# A minibinder against a Propionibacteriaceae DUF4258 protein

The target is a DUF4258 domain-containing protein from Propionibacteriaceae, and the sequence used may represent one domain of it. The site is mostly a strand surface of aliphatic, proline and aromatic side chains, bordered by loops and a short stretch of helix.

Target sequence: MKLKLTQAARKHRIGAARIAHVVSTSQPTVGVRPSGEPEYYWIGGDDRGLELEIVGVLVQTDGEPTMLIIHAMPTALRRK

Starting 65-residue binder: MDFAAMDAKSPEFRRELKRAIERERRRAGGSRAAFSRALNRILQRRFSPEQKQVFFLVVAEVLKS

A model of the two together, with the target as the first chain:
Amino acid sequence: MKLKLTQAARKHRIGAARIAHVVSTSQPTVGVRPSGEPEYYWIGGDDRGLELEIVGVLVQTDGEPTMLIIHAMPTALRRK
Amino acid sequence: MDFAAMDAKSPEFRRELKRAIERERRRAGGSRAAFSRALNRILQRRFSPEQKQVFFLVVAEVLKS
Repeated sequence: MKLKLTQAARKHRIGAARIAHVVSTSQPTVGVRPSGEPEYYWIGGDDRGLELEIVGVLVQTDGEPTMLIIHAMPTALRRK
Repeated sequence: MDFAAMDAKSPEFRRELKRAIERERRRAGGSRAAFSRALNRILQRRFSPEQKQVFFLVVAEVLKS
């Protein structure tokens, strides 16, 4: 399964390797969007020990399923 | 069913996971909140990274059908 970032997910300049570490080592929660599509949420430490919040959706792109990361941010920067 | 004891690559793991997710979707009766709660209950079992990838694929497969 591939991992790709949207332009929005790059806003805080968190690289794919840090995101992949959180996704692989953390337990997600899942929501079902009004469209019926699942949306996955992670909060966990990256390979440097910094806590990230990450949102992804699974999409099919030509052949291989892809986890498309639509949001990634250090939890320390979270705004209400 | 103890999914955590199964090999992520086994056809049995994928098949039984798909059956469980389909059952929960039918039980939810169109309620997204009920289905989300059911999916999260399944995920709260500690899946390996490989088992989690199968979970994501199976959920997408079920929702696509």

Initially, the binder's helix 2 lay along target T29 to P34, the following loop met target Q27 to V30, and helix 3 crossed a patch including target M1, Y40, W42 and M67. All structures and binding effects here were computed, and none was measured. Each candidate was built on the best design so far, the template, and compared with it.

## Helices 2 and 3 and their connecting loop

Where S36→A was made in helix 2, the binder's predicted affinity was preserved. The serine had hydrogen-bonded to the backbone of target V32, whereas alanine simply rested against target G31. That bond appeared dispensable, but the template stayed unchanged.

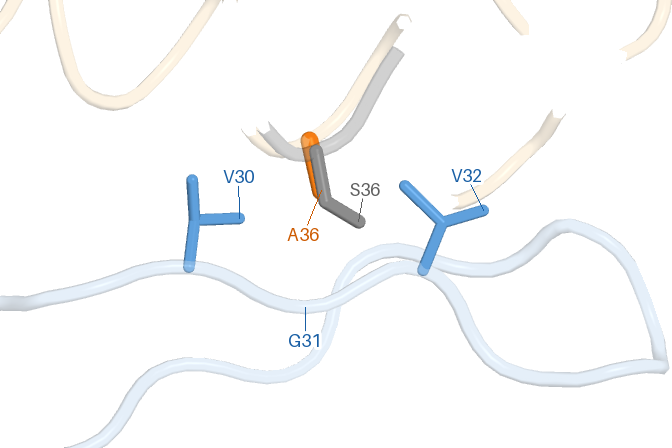
S36→A beside target V30, G31 and V32, with the old side chain gray, the new one orange and target residues blue. Dashes in these pictures mark polar contacts in a single prediction; the text counts only contacts that most of the models share.

Relative to the template, the candidate with L57→M in helix 3 was predicted to bind about the same, and it was not kept. Methionine covered target P65 as leucine had, a reasonable exchange between similarly sized nonpolar side chains.

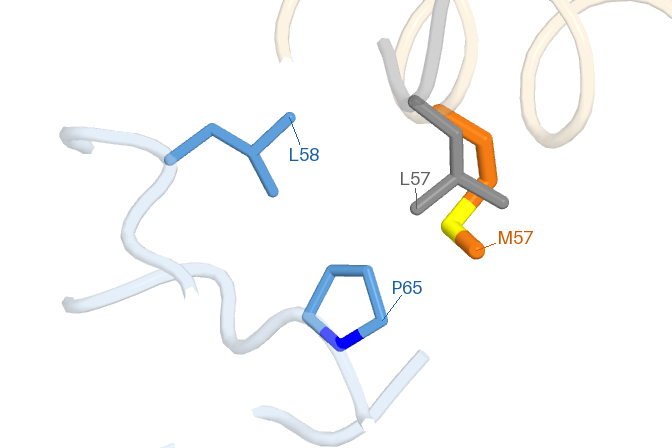
L57→M with target L58 and P65.

Modeling suggested that, upon L43→P in the loop, the binder lost much of its affinity. Leucine had lain against target P28 and V30 and made a backbone hydrogen bond to target Q27; proline kept no lasting contact. Lacking an amide hydrogen and restricting the backbone, proline plausibly upset the loop's fit.

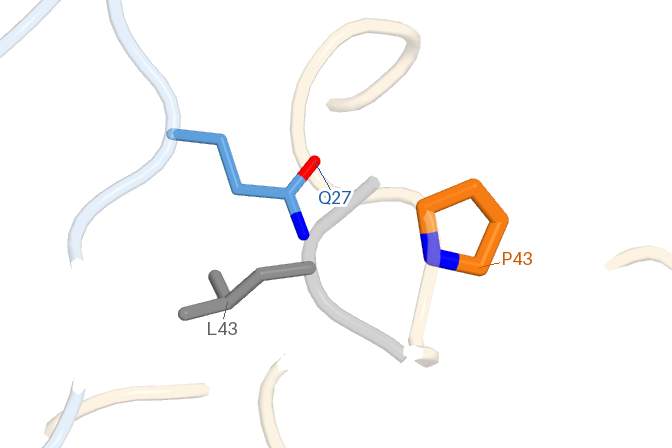
L43→P near target Q27, with the old binder laid onto the new pose.

Together, S36→I, L39→I and N40→Y in helix 2 were predicted to disfavor complex formation strongly. The original residues had gripped the target strand from T29 to V32, partly through hydrogen bonds to its backbone. The candidate could not be placed reliably, so crowding and lost hydrogen bonds remained only possible explanations.

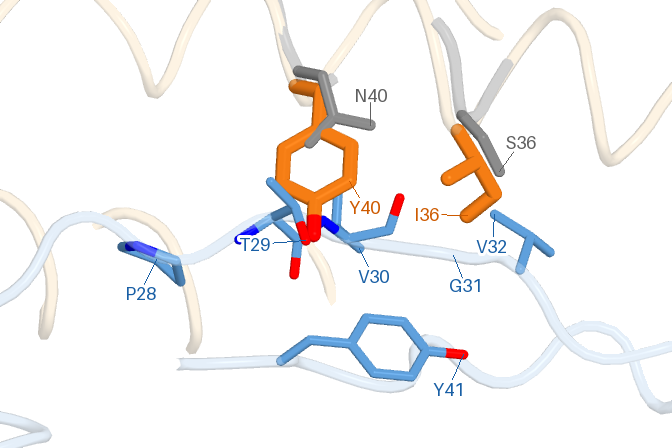
N40→Y and S36→I near target P28 to V32, with the variant laid onto the earlier design's pose.

Introducing R32→L, L43→W and K64→Q gave a steep decline in predicted binding. In helix 2, L32 still met target V32 but gave up arginine's contact with target P34. In the loop, W43 kept the backbone bond to target Q27 but left target V30, as did binder N40. Position 64 stayed peripheral. Poorer coverage of the strand may have mattered, though no single replacement could be blamed.

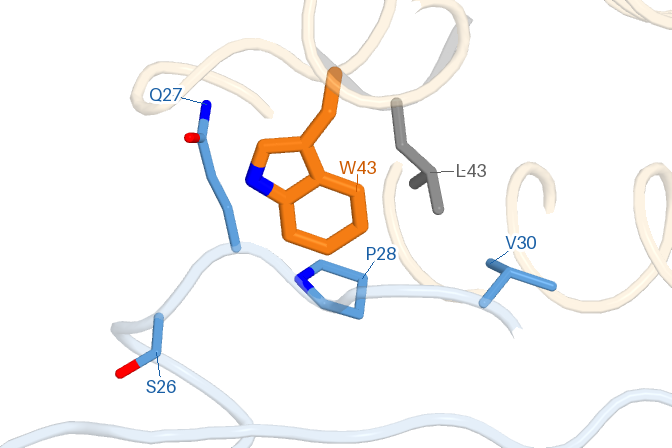
L43→W among target S26, Q27, P28 and V30.

## The end of helix 3 and the target's P38 edge

Predicted binding after L63→V improved, and this candidate became the template. Leucine had leaned on target P38, while the shorter valine only grazed target G36, E37 and P38. Meanwhile binder R32 gained a hydrogen bond to the backbone of target V32 and a contact with target R33. Less bulk may have let the binder settle better elsewhere.

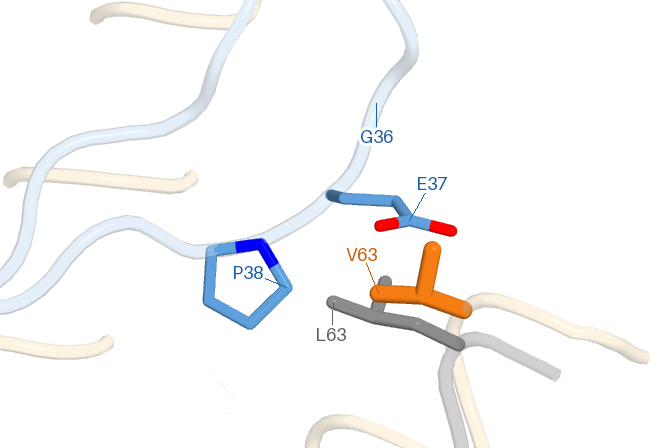
L63→V beside target G36, E37 and P38.

Where V63→A followed, modeled affinity held level. Alanine brushed the same target residues as valine, consistent with this edge needing little side-chain bulk. Valine stayed in the template.

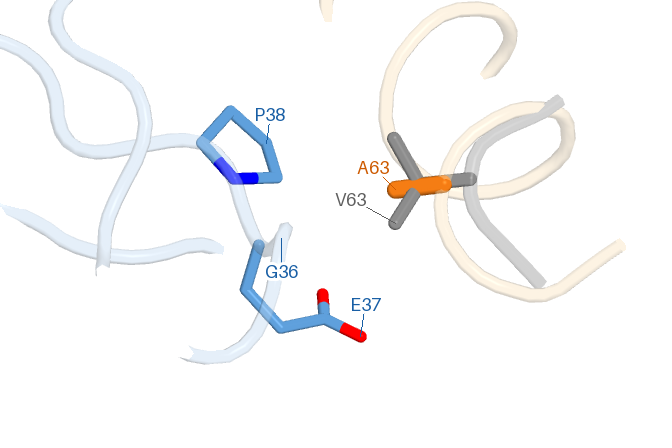
V63→A beside target G36, E37 and P38.

## Along helix 3 and across to helix 2

Relative to the template, the candidate with S36→A, P49→Q and L57→F was predicted to bind better, and all three were carried forward. A36 traded serine's hydrogen bond, by then to the backbone of target V30, for contact with target G31. At the start of helix 3, Q49 reached target S24, where proline had had no lasting partner. F57 extended leucine's contact with target P65 to target M1 and L58. Since S36→A alone had been neutral earlier, the added helix 3 contacts were plausible contributors, but neither replacement was isolated.

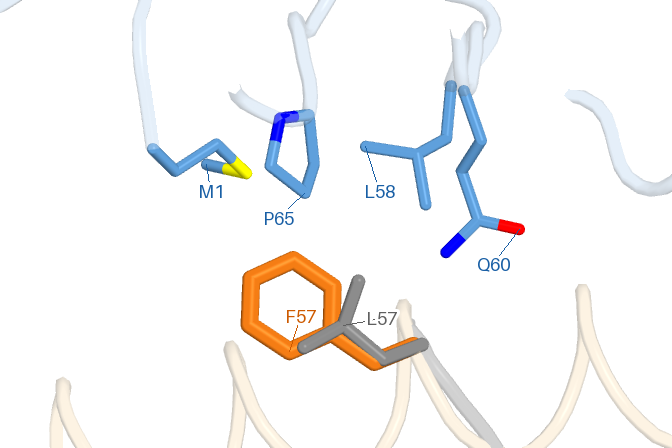
L57→F with target M1, L58, Q60 and P65.

Modeling suggested that, upon L39→F, K52→S and V59→Y, affinity fell sharply. L39 had covered target V30, K52 had bonded to the backbone of target S26 and lain against target P28, and V59 had met target P38. No dependable binding geometry emerged. The new rings may have been too large, or serine too short.

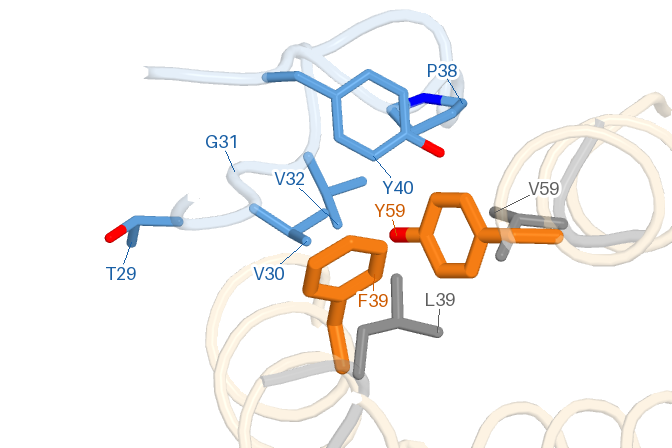
V59→Y and L39→F near target V30, P38 and Y40, with the variant laid onto the earlier design's pose.

K52→Q, F57→L and K64→H were predicted to leave complex formation about unaffected, and were not adopted. Q52 only skimmed target S26 to P28, without lysine's hydrogen bond, and L57 retreated to target P65 alone. H64, however, hydrogen-bonded to target E37, where lysine had been unengaged. Either the gain offset the losses or none of these contacts counted for much.

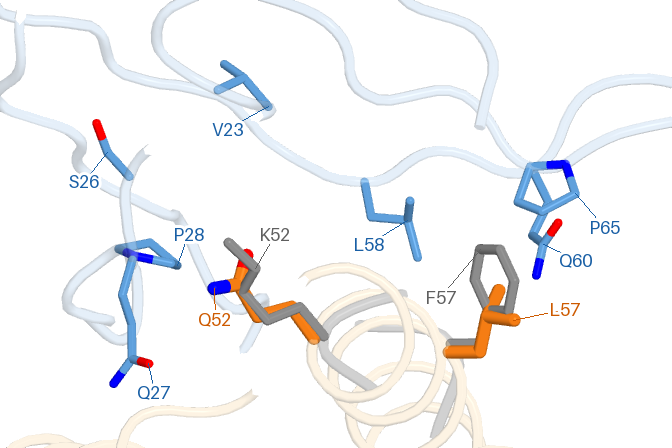
F57→L and K52→Q with target S26, Q27, P28, L58 and P65.

Introducing L39→V, N40→Y and Q53→L produced a large drop in predicted binding. L39 and N40 had both engaged target V30, the asparagine through a backbone hydrogen bond, and Q53 in helix 3 had touched target M1. The resulting arrangement was too uncertain to interpret. Like the earlier candidate carrying N40→Y, this one also altered L39, so their effects could not be separated.

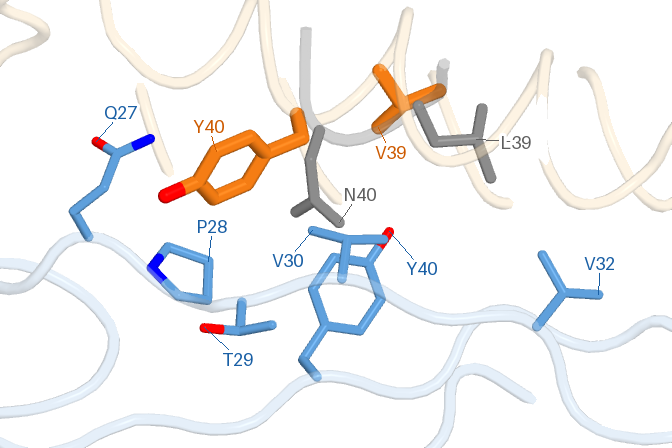
N40→Y and L39→V near target Q27 to V30, V32 and Y40.

Modeled binding after A36→Y, R45→Y and V59→I deteriorated badly. Y36 spread beyond alanine's contact with target G31 to target V30, V32 and P38, and I59 added target Y40 to P38, while Y45 in the loop nearly let go of target Q27. Binder R32, F35 and N40 all lost contacts along the strand. The ring at 36 may have wedged helix 2 away, though it was not tested alone.

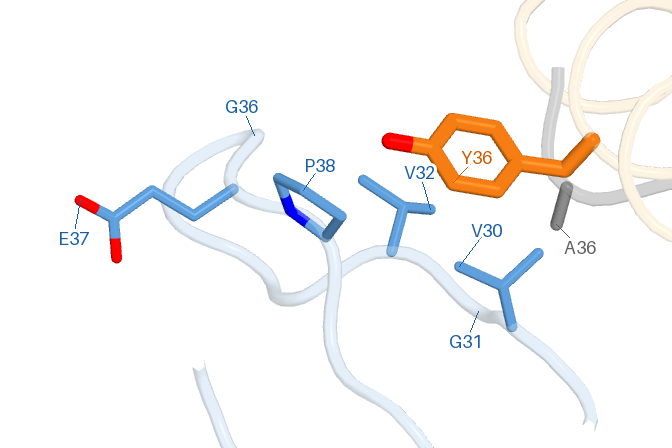
A36→Y between target V30 to V32 and G36 to P38.

## The middle of helix 3 and the target's nonpolar patch

Relative to the template, the candidate with Q49→L, F55→Q and F56→L was predicted to bind far worse. Q49 had met target S24, F55 had touched target V30, and F56 had nestled among target M1, P28, Y40 and M67. The model found no convincing placement, as might follow from removing neighboring aromatic rings from a nonpolar interface.

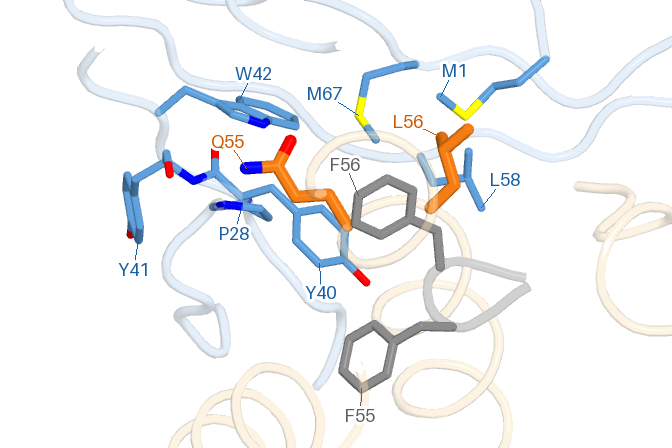
F56→L and F55→Q near target M1, P28, Y40, W42 and M67, with the variant laid onto the earlier design's pose.

Modeling suggested that, upon F55→L alone, the binder lost a great deal of affinity. Phenylalanine had reached target V30, but leucine held no consistent contact, and new contacts from binder L43 and V63 did not compensate. Hydrophobicity alone was apparently insufficient; the ring's reach, or its support of the binder's own fold, seemed to matter.

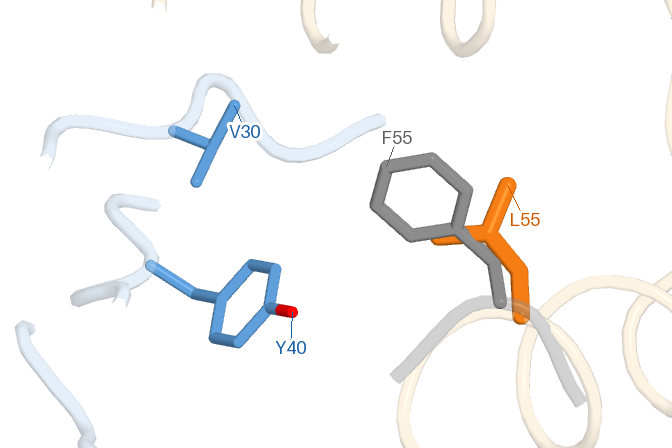
F55→L with target V30 and Y40.

A60→R was predicted to favor complex formation, and it entered the template. Alanine had scarcely reached target L58 and Q60, whereas arginine lay against both. With no salt bridge or hydrogen bond seen, the benefit plausibly came from its long aliphatic stem covering that surface.

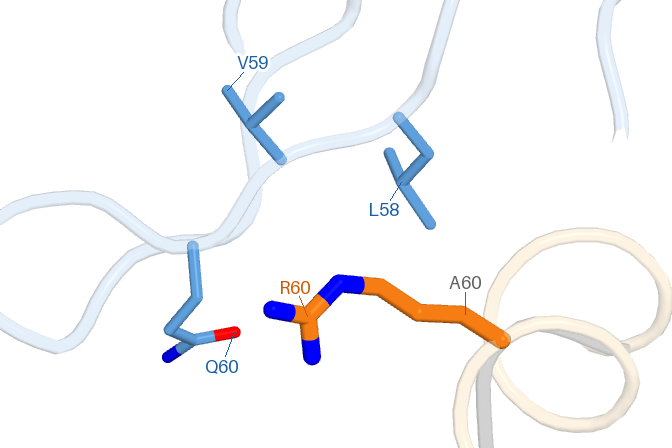
A60→R beside target L58, V59 and Q60.

Introducing R45→F, F56→W and R60→M brought a large decline in predicted binding. F45 lost arginine's contact with target Q27. W56 kept target M1, Y40, W42 and M67 but lost P28, while M60 retained arginine's partners. Binder R32 and Q49 also lost hydrogen bonds to the target backbone. The larger indole may have shifted the binder, but the other replacements could have contributed.

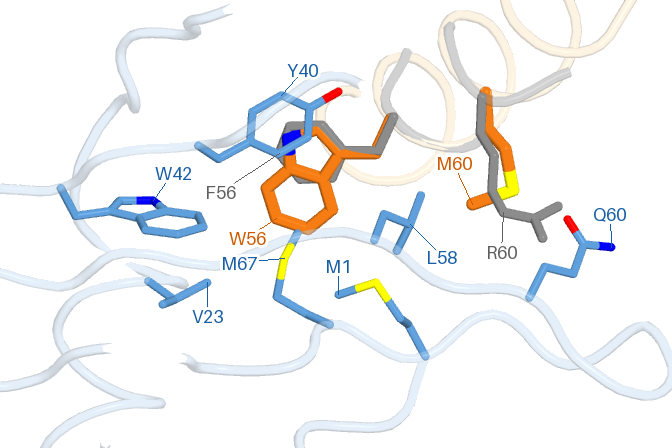
F56→W and R60→M with target M1, Y40, W42, L58, Q60 and M67.

## Rim and center of the interface

Predicted binding after F57→W remained comparable, so phenylalanine stayed. Tryptophan kept target L58 and P65 and exchanged target M1 for Q60. This position seemed open enough to accommodate a larger ring without profiting from it.

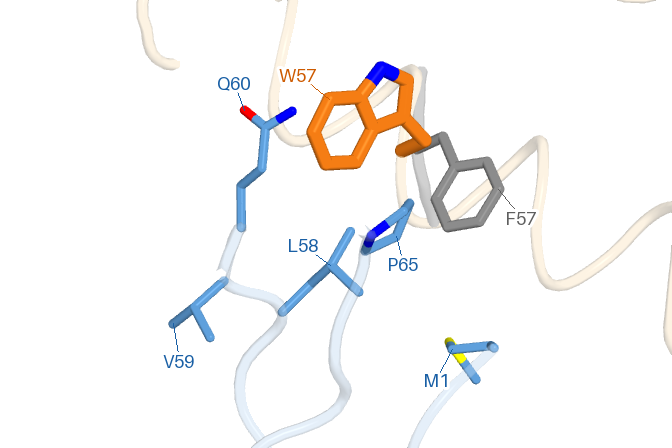
F57→W with target M1, L58, Q60 and P65.

Where N40→R, R45→E and K52→M were combined, modeled affinity was essentially preserved, and the template was retained. R40 kept asparagine's hydrogen bond to the backbone of target V30, though not the accompanying packing. E45 engaged target Q27 through a backbone hydrogen bond in place of arginine's packing, and M52 lay against target Q27 and P28 without lysine's bond to Q27. The particular charges here therefore seemed unimportant, at least in this combination.

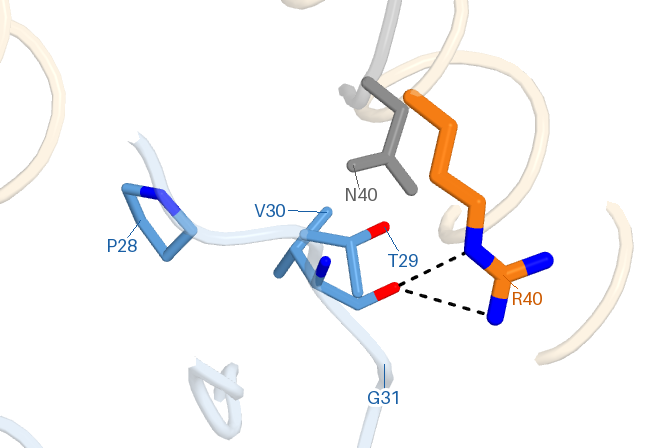
N40→R along target P28, T29, V30 and G31.

Relative to the template, the candidate with F56→L alone was predicted to bind far worse. Phenylalanine had spanned target M1, P28, Y40, W42 and M67. Leucine kept only Y40, and a new backbone hydrogen bond to that residue did not make up the loss. Binder R32 and F35 also lost contacts, suggesting that the ring helped seat the whole binder.

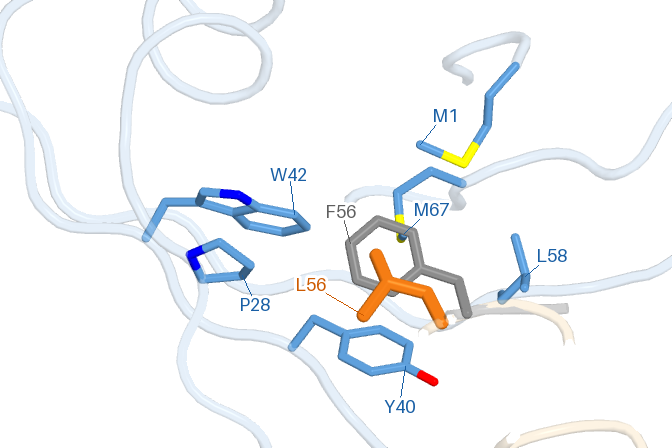
F56→L amid target M1, P28, Y40, W42, L58 and M67.

## The assembled interface

The best design overall carried S36→A, P49→Q, L57→F, A60→R and L63→V. It was predicted to bind far better than the starting binder, with a confidently modeled interface.

Final sequence: MDFAAMDAKSPEFRRELKRAIERERRRAGGSRAAFARALNRILQRRFSQEQKQVFFFVVREVVKS

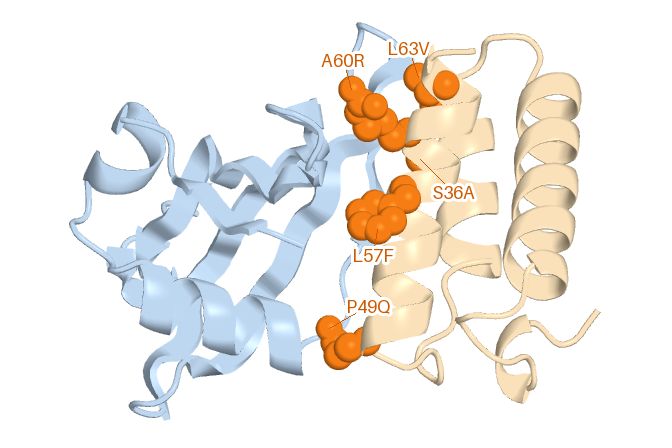
The final complex, with the target pale blue, the binder pale orange and side chains that differ from the start as orange spheres.

The predictions favored phenylalanine at binder position 56, filling the patch of target M1, P28, Y40, W42 and M67, and another at 55 against target V30. Leucine was a poor substitute at either. They also favored leucine over proline at 43, where the loop bonded to target Q27.

Along the target's V30 to V32 strand, they favored a small residue at binder position 36, leucine at 39 and a hydrogen-bond donor such as asparagine or arginine at 40. Bulk at 36 or 59, tyrosine at 40, tryptophan at 43 or 56 and changes at 39 all accompanied large predicted losses, although only in combinations, so these warnings were less certain.

At the rim, the predictions favored arginine at binder position 60 over target L58 and Q60, and valine or alanine at 63 beside target E37 and P38. Position 57 accepted several sizeable nonpolar side chains over target P65, and glutamine at 49 offered a hydrogen bond to target S24. These outer positions left room for variation, provided the central phenylalanines and the close fit of helix 2 were preserved.